How does a binder grip a surface where oily side chains lie among charges of both signs? This site on a Nudix hydrolase domain-containing protein from Cystobacterineae poses that problem, offering tryptophan, leucine and proline alongside arginines and acids. The binder is a nanobody, numbered sequentially along its chain. All structures and binding effects here are computed predictions, not laboratory measurements.

Target: MKRWVDALARTGYRGAYTLARLYWLVRHPRTEGVFVGVWHAGRVLLLQNSYKHQLSMPGGGMDGGESPEQAGARELHEEVGLRVEASTLRPVFETVGTSENKDDHVRFLELDVDHEPTLTIDDREVTWAAFIDLDTALRLPVSPLVRAYLEHARSRR

Starting nanobody: EVQLQASGGGFVQPGGSLRLSCAASGSIRSINIVGWFRQAPGKEREFVSAILIRRGDSSYYADSVKGRFTISRDNSKNTVYLQMNSLRAEDTATYYCAPVEQASRPDNDDYWGQGTQVTVSS

Here is the predicted structure of the unmutated complex.
Amino acid sequence: MKRWVDALARTGYRGAYTLARLYWLVRHPRTEGVFVGVWHAGRVLLLQNSYKHQLSMPGGGMDGGESPEQAGARELHEEVGLRVEASTLRPVFETVGTSENKDDHVRFLELDVDHEPTLTIDDREVTWAAFIDLDTALRLPVSPLVRAYLEHARSRR
Amino acid sequence: EVQLQASGGGFVQPGGSLRLSCAASGSIRSINIVGWFRQAPGKEREFVSAILIRRGDSSYYADSVKGRFTISRDNSKNTVYLQMNSLRAEDTATYYCAPVEQASRPDNDDYWGQGTQVTVSS
């Protein structure tokens, strides 16, 4: 194991991150993100990323030229191995917030499945994923954005 | 497959305390989230508390038990605990522990085991 190479990479990452935060402070850029609520029998798909403390849902940033539905379908495949048509994802909720000196525009899509799908995770970026009933999910350490979505879903489902 | 077994129930007066144990048959670190659930006669099984094993033992509670119950674990004994204080008659139930994802499955009664009975009576 090359520990000094890892230390240099971490230092470089911190430096790049600091410069990005200074840029964001001056420019205040907008970022676009998507999350997908996948539902089966009153349970929602949650996941754990290796680099976060809080639980989340499938999702991520939008690539250039993607619709939110295309990004959601791509993230479902990349993170949990689900293959779905973008047209089956329904937009249901969105929010705008500020984090790290940037504006975040996050859209939530929904998918209801008739059968619990088989999940495939890479155990590197996503280390755990499971369907969790809504009441329990609201009592778990989910991210603030996911919590807002789950509260919204509770009022509708 | 890691199995979880609840124990430590009993009879107690209102205001009393009990400590339940949830012992794992294998490494509890293979489970991300351990939950406590309870079921009173004629009622549905309900969430009591959970602990997130892999992320600093973060703990969570149902509103009805918050401030009275404490969930914790001991890595050296491969066991999760539920300390129940200020017990009330409505806490009377059979208590179960399970991985949260298995508890969320509607047809998974084989994973619940026998549980442990807690009876709060004057």

Each step edits the incumbent, the best design so far, and is compared with it.

## Step 1: Ile33

Q: What does I33E, in CDR1, do to binding?

A: It is predicted to impair binding severely. Ile33 rests against the target's Trp128 and Leu140, whereas the glutamate variant finds no reliable pose. Burying a charge against these hydrophobic residues is probably too costly. The starting design stays.

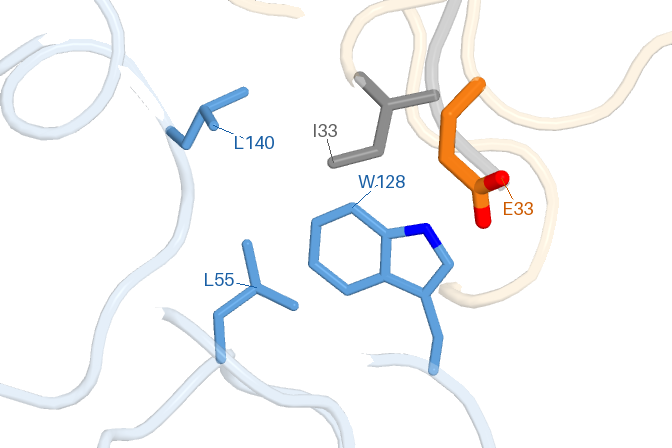
I33E laid onto the earlier pose, with the old side chain gray, the new one orange and the target's Leu55, Trp128 and Leu140 blue. In every panel, a dashed line is a polar contact in that particular model; the text follows the consensus of the predictions, so the two can differ.

## Step 2: Arg55 and Asp57

Q: Would the CDR2 variant R55Q/D57G bind better or worse?

A: Better, by prediction. Gln55 keeps arginine's contact with the target's Gln48 but loses its hydrogen bond to the Ser50 backbone. Position 57 has no steady contact either way. Elsewhere, Ser58 meets the target's Pro141, and Glu101 touches and hydrogen-bonds to its Trp128. Neither edit can be credited alone, and both carry forward.

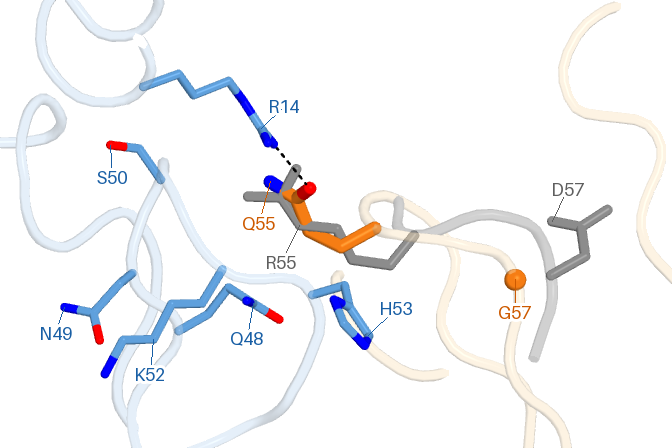
R55Q/D57G near the target's Gln48, Ser50 and His53.

## Step 3: Val100 and Arg105

Q: Does V100E/R105Q, in CDR3, raise binding?

A: It doesn't; predicted binding falls sharply, and no credible pose remains. The pair puts an acid where Val100 touches the target's Leu140 and removes Arg105's salt bridge to its Glu116. Either could be responsible, and both are dropped.

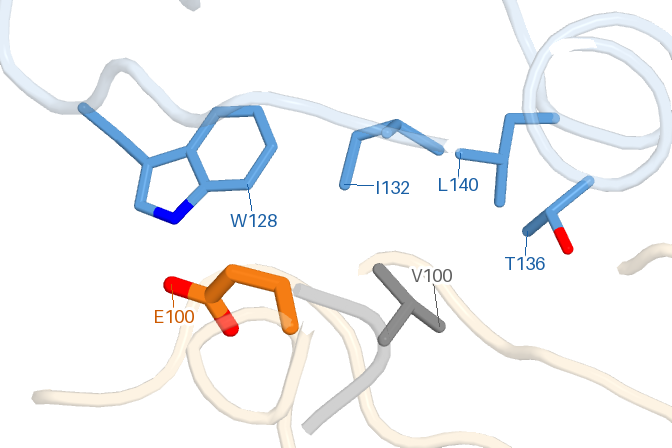
V100E laid onto the earlier pose near the target's Trp128, Ile132 and Leu140.

## Step 4: Ala103

Q: How does A103Y, in CDR3, affect binding?

A: It enhances modelled binding. Alanine makes no lasting contact, while tyrosine just grazes the target's Asp133 and Thr136. Glu101 loses its hydrogen bond to the target's Trp128. The longer reach may help, though such light contact hardly explains the gain. Tyr103 joins the incumbent.

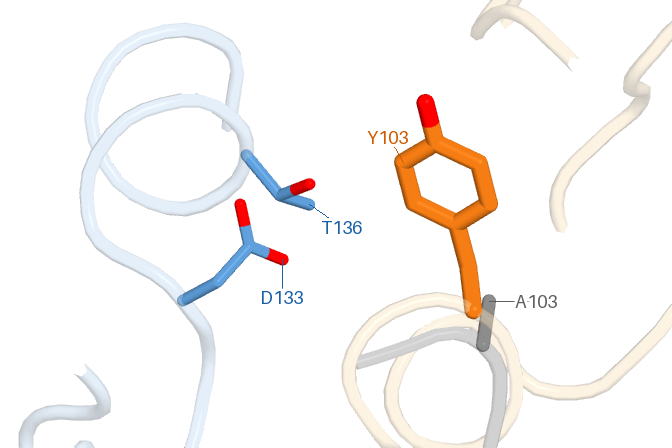
A103Y beside the target's Asp133 and Thr136.

## Step 5: Asn32

Q: Would N32F, in CDR1, bind better or worse than the incumbent?

A: Worse, in the prediction. Asparagine touches the target's Trp128, and phenylalanine adds Gln48 and Leu55. However, the binder's Ile33, Arg54 and Val100 lose contacts with Leu55, the Thr127 backbone and Leu140, respectively. The ring may displace its neighbours, so Asn32 stays.

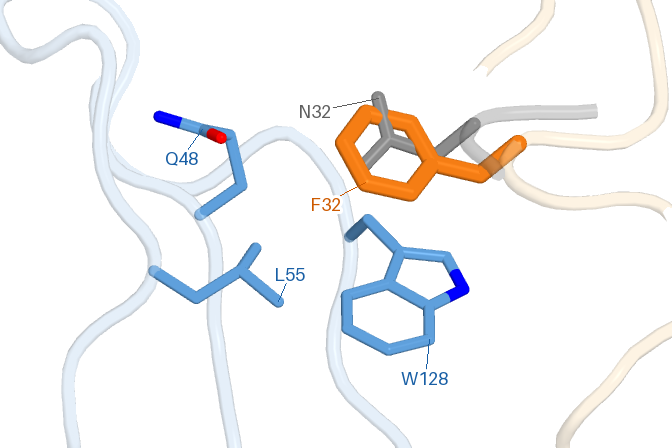
N32F among the target's Gln48, Leu55 and Trp128.

## Step 6: Gln102

Q: Does Q102E, in CDR3, raise binding?

A: It doesn't; predicted binding is about flat. Neither side chain steadily touches the target, which probably explains why the charge is tolerated. Val100 slips off the target's Leu140 at no evident cost. The incumbent stands.

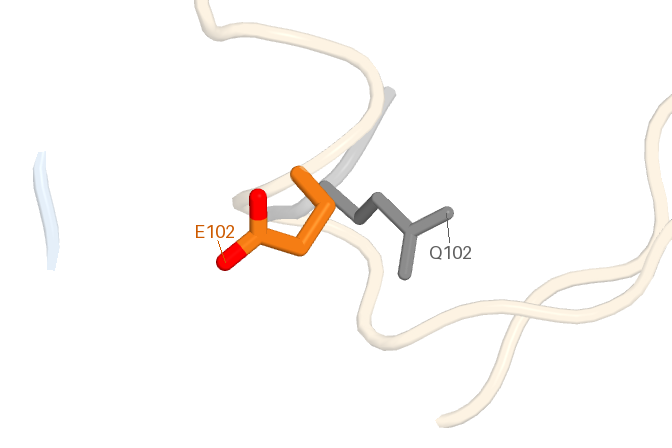
Q102E, with no target residue close enough to draw.

## Step 7: Asn32 and Leu52

Q: What does N32T/L52R, spanning CDR1 and CDR2, do to binding?

A: It greatly impairs predicted binding. Asn32 lies against the target's Trp128 and Leu52 against its Pro141, but the variant has no dependable pose. Arginine may suit that nonpolar contact poorly, although threonine could also be at fault. Neither is kept.

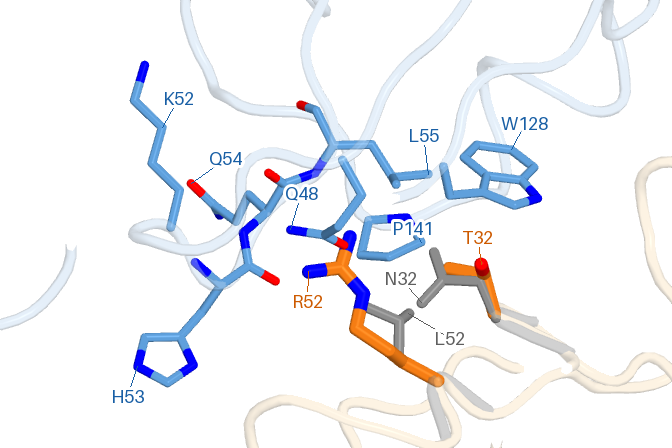
N32T/L52R laid onto the earlier pose near the target's Leu55, Trp128 and Pro141.

## Step 8: Leu52

Q: Would L52Y bind better or worse?

A: Worse, as modelled. Tyrosine retains leucine's contact with the target's Pro141, adds Leu55, and hydrogen-bonds to Gln48 and the His53 backbone. Meanwhile, the binder's Ile33 loses Leu55 and Trp128, and Val100 loses Leu140. The larger residue seems to gain its contacts at the expense of existing packing. Leu52 remains.

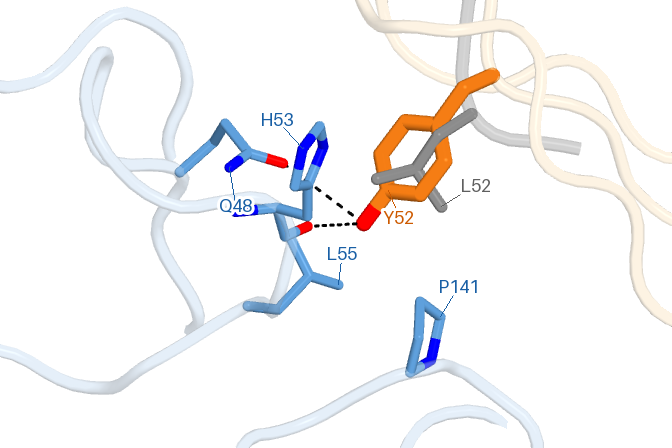
L52Y among the target's Gln48, His53, Leu55 and Pro141.

## Step 9: Ser104

Q: Does S104K, in CDR3, raise binding?

A: It does, by a large predicted margin. Serine touches the target's Ile132 and Asp133, hydrogen-bonding to the latter's side chain and backbone. Lysine trades those bonds for a salt bridge to Asp133, the likely source of the gain. The binder's Phe47, Tyr103 and Arg105 also settle against Thr136, Asp133 and Arg43, respectively, while Ile33 loses Leu55 and Val100 loses Leu140. Lys104 carries forward.

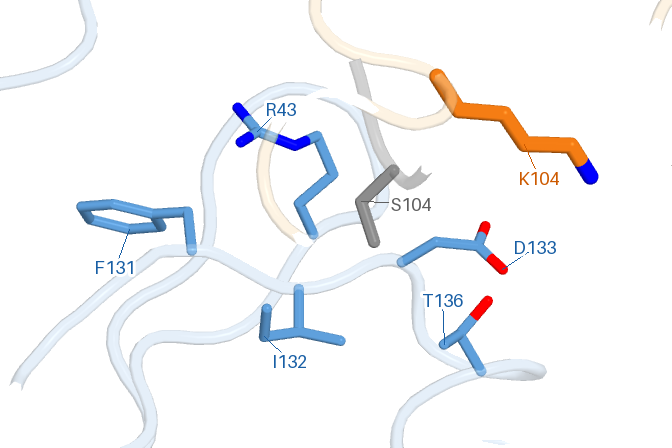
S104K beside the target's Arg43, Ile132 and Asp133.

## Step 10: Arg105

Q: How does R105Y affect binding?

A: Computed binding suffers badly. Arginine bridges to the target's Glu116, despite lying against the like-charged Arg43; tyrosine holds no steady contact. The pose shifts, and although some contacts form elsewhere, Lys104 no longer packs against the target's Asp133. The lost bridge probably anchors the loop, which also fits step 3. Arg105 stays.

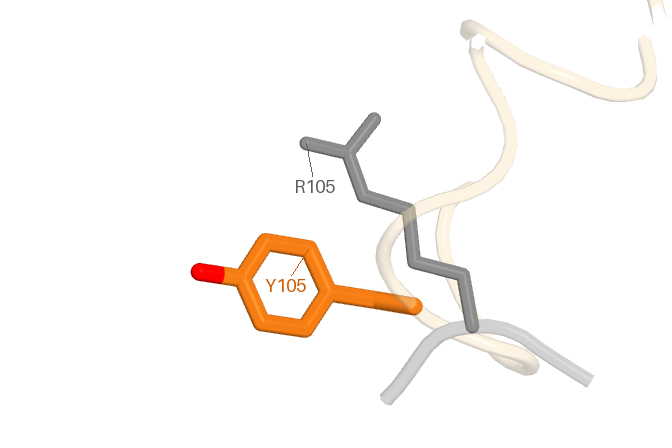
R105Y with the old binder laid onto the new pose and no target residue close enough to draw.

## Step 11: Glu101

Q: Would E101L, in CDR3, bind better or worse?

A: Far worse, by prediction. Glu101 sits against the target's Ala130 and hydrogen-bonds through its own backbone to Arg43. With leucine, no convincing pose emerges. Leucine could make the same backbone bond, so glutamate's charge or shape presumably matters. The edit is discarded.

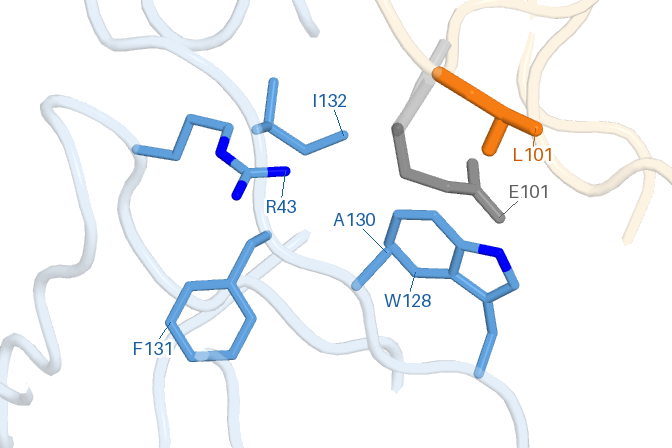
E101L near the target's Arg43, Trp128 and Ala130.

## Step 12: Glu101 and Lys104

Q: Does E101D/K104S raise binding?

A: It doesn't; it lowers predicted binding steeply and leaves no reliable pose. The pair shortens the acid beside the target's Ala130 and removes the bridge to its Asp133. Earlier designs hold a pose with Ser104, which suggests that aspartate is a poor substitute despite its matching charge. Both edits are dropped.

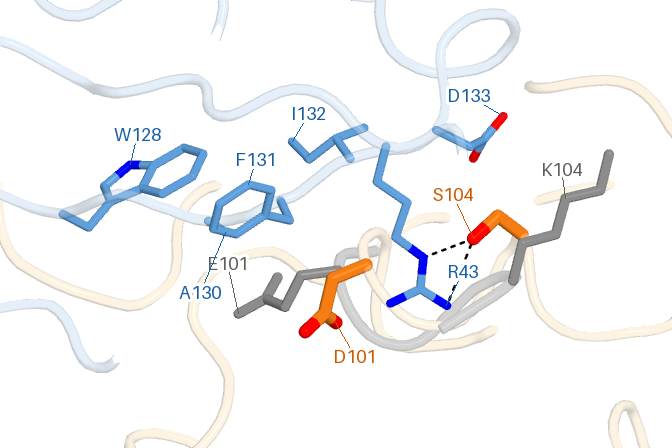
E101D/K104S near the target's Arg43, Ala130 and Asp133.

## Step 13: Arg54 and Tyr103

Q: What does R54Y/Y103Q, spanning CDR2 and CDR3, do to binding?

A: It is predicted to weaken binding greatly. In the incumbent, Arg54 hydrogen-bonds to the target's Thr127 backbone and Tyr103 leans on its Asp133. The variant has no trustworthy pose, so the two effects cannot be separated. The incumbent stands.

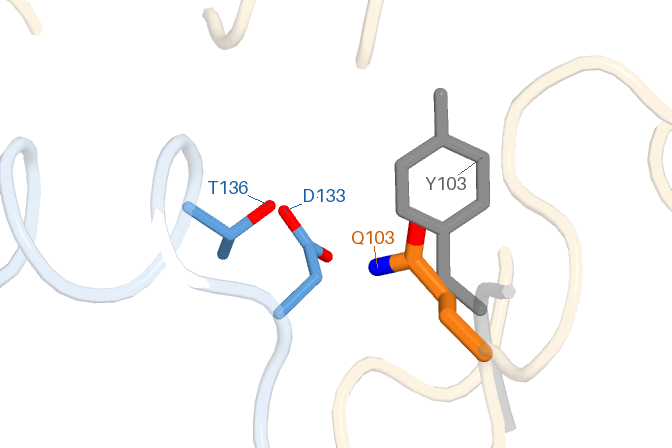
Y103Q beside the target's Asp133 and Thr136.

## Step 14: Asn32 and Tyr103

Q: Would N32K/Y103F bind better or worse?

A: Much worse, as computed, with no settled pose. Lysine brings length and charge to Asn32's place beside the target's Trp128, while phenylalanine removes the hydroxyl from the ring against its Asp133. Either might disturb the fit, and neither is kept.

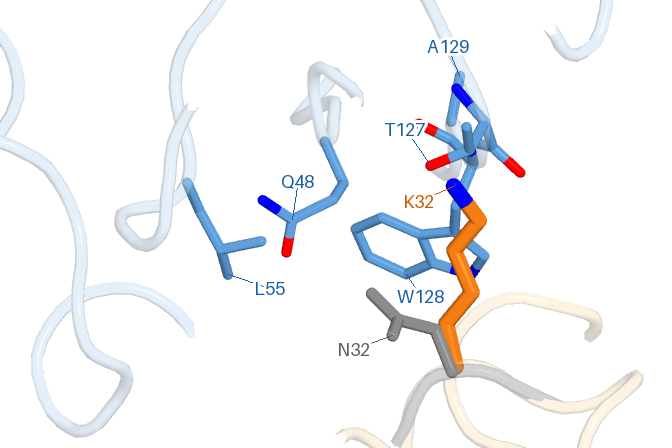
N32K laid onto the earlier pose near the target's Gln48, Leu55 and Trp128.

## Step 15: Lys104

Q: Does K104Q raise binding?

A: It doesn't; modelled binding drops heavily. Gln104 touches the target's Ile132 and hydrogen-bonds to Arg43 and the backbones of Phe131 and Asp133, but the salt bridge is gone. The pose shifts: CDR2 gains contacts, while Phe47, Tyr60 and Glu101 part from the target's Thr136, Pro141 and Ala130. As with serine, neutral hydrogen bonds seem unable to match the charge pair. Lys104 stays.

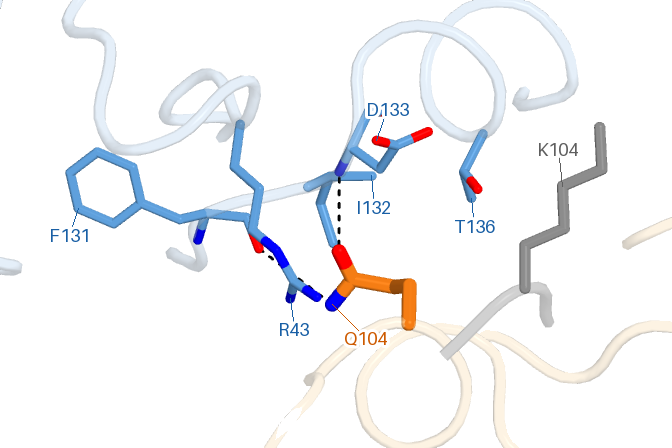
K104Q near the target's Arg43, Phe131 and Asp133, with the old binder laid onto the new pose.

## Step 16: Pro106

Q: How does P106Y, in CDR3, affect binding?

A: It strongly impairs predicted binding. Proline nestles against the target's His40 and Ala41, whereas tyrosine finds no stable contact. Tyr103 leaves the target's Asp133, and Lys104 switches its bridge from Asp133 to Asp135. Proline's rigid ring probably keeps the loop aligned, and it is retained.

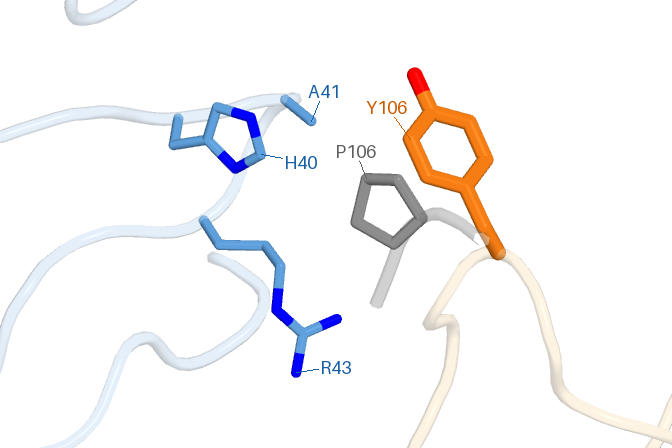
P106Y near the target's His40, Ala41 and Arg43.

## Step 17: Tyr103

Q: Would Y103I bind better or worse?

A: Far worse, in the prediction. Tyrosine rests on the target's Asp133, but the isoleucine variant yields no credible pose. Since alanine also supports a pose, losing the ring is not the whole explanation; a branched, oily side chain may fit this polar spot poorly. Tyr103 stays.

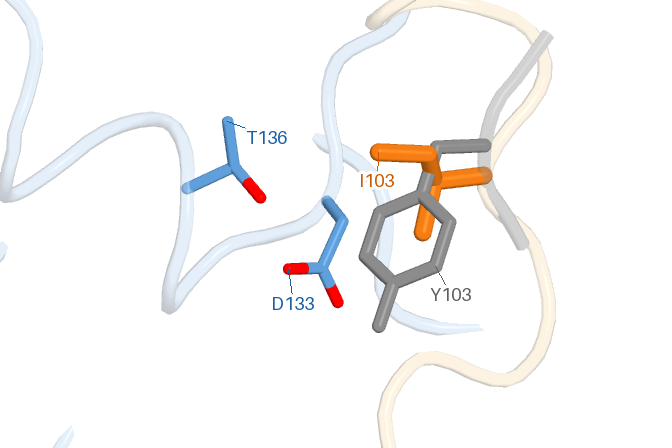
Y103I beside the target's Asp133 and Thr136.

## What the target wants

The best design overall comes from step 9 and carries R55Q/D57G/A103Y/S104K. It is predicted to bind far better than the start, with a confidently modelled interface.

Final nanobody: EVQLQASGGGFVQPGGSLRLSCAASGSIRSINIVGWFRQAPGKEREFVSAILIRQGGSSYYADSVKGRFTISRDNSKNTVYLQMNSLRAEDTATYYCAPVEQYKRPDNDDYWGQGTQVTVSS

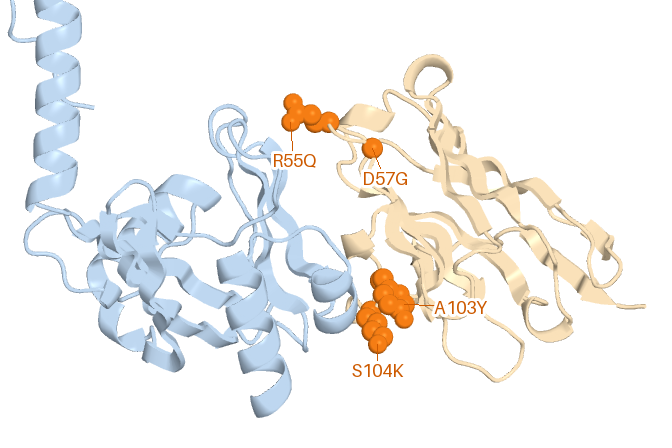
The final complex, with the target pale blue, the binder pale orange and side chains that differ from the start as orange spheres.

The predictions favor a CDR3 with two positive charges: Lys104 paired with the target's Asp133, and Arg105 with its Glu116. Around them, they favor glutamate at 101 against the target's Ala130, tyrosine at 103 against Asp133, and proline at 106 against His40 and Ala41.

On the hydrophobic side, they favor modestly sized residues: Asn32 and Ile33 on the target's Trp128, Ile33 also on Leu140, and Leu52 on Pro141. The binder's Arg54 bonds to the Thr127 backbone, while framework residues Phe47, Tyr60 and Tyr61 cover the target's Thr136, Arg139 and Pro141. Gln55 and Gly57 are favored as a pair, and position 102 accepts glutamine or glutamate.

The predictions argue against an acid at 33, neutral replacements at 104 or 105, and swapping Asn32, Leu52 or Pro106 for the aromatic residues tried. At 32 and 52, those rings touch more of the target yet lower predicted binding, so a new contact is best judged together with whatever it displaces.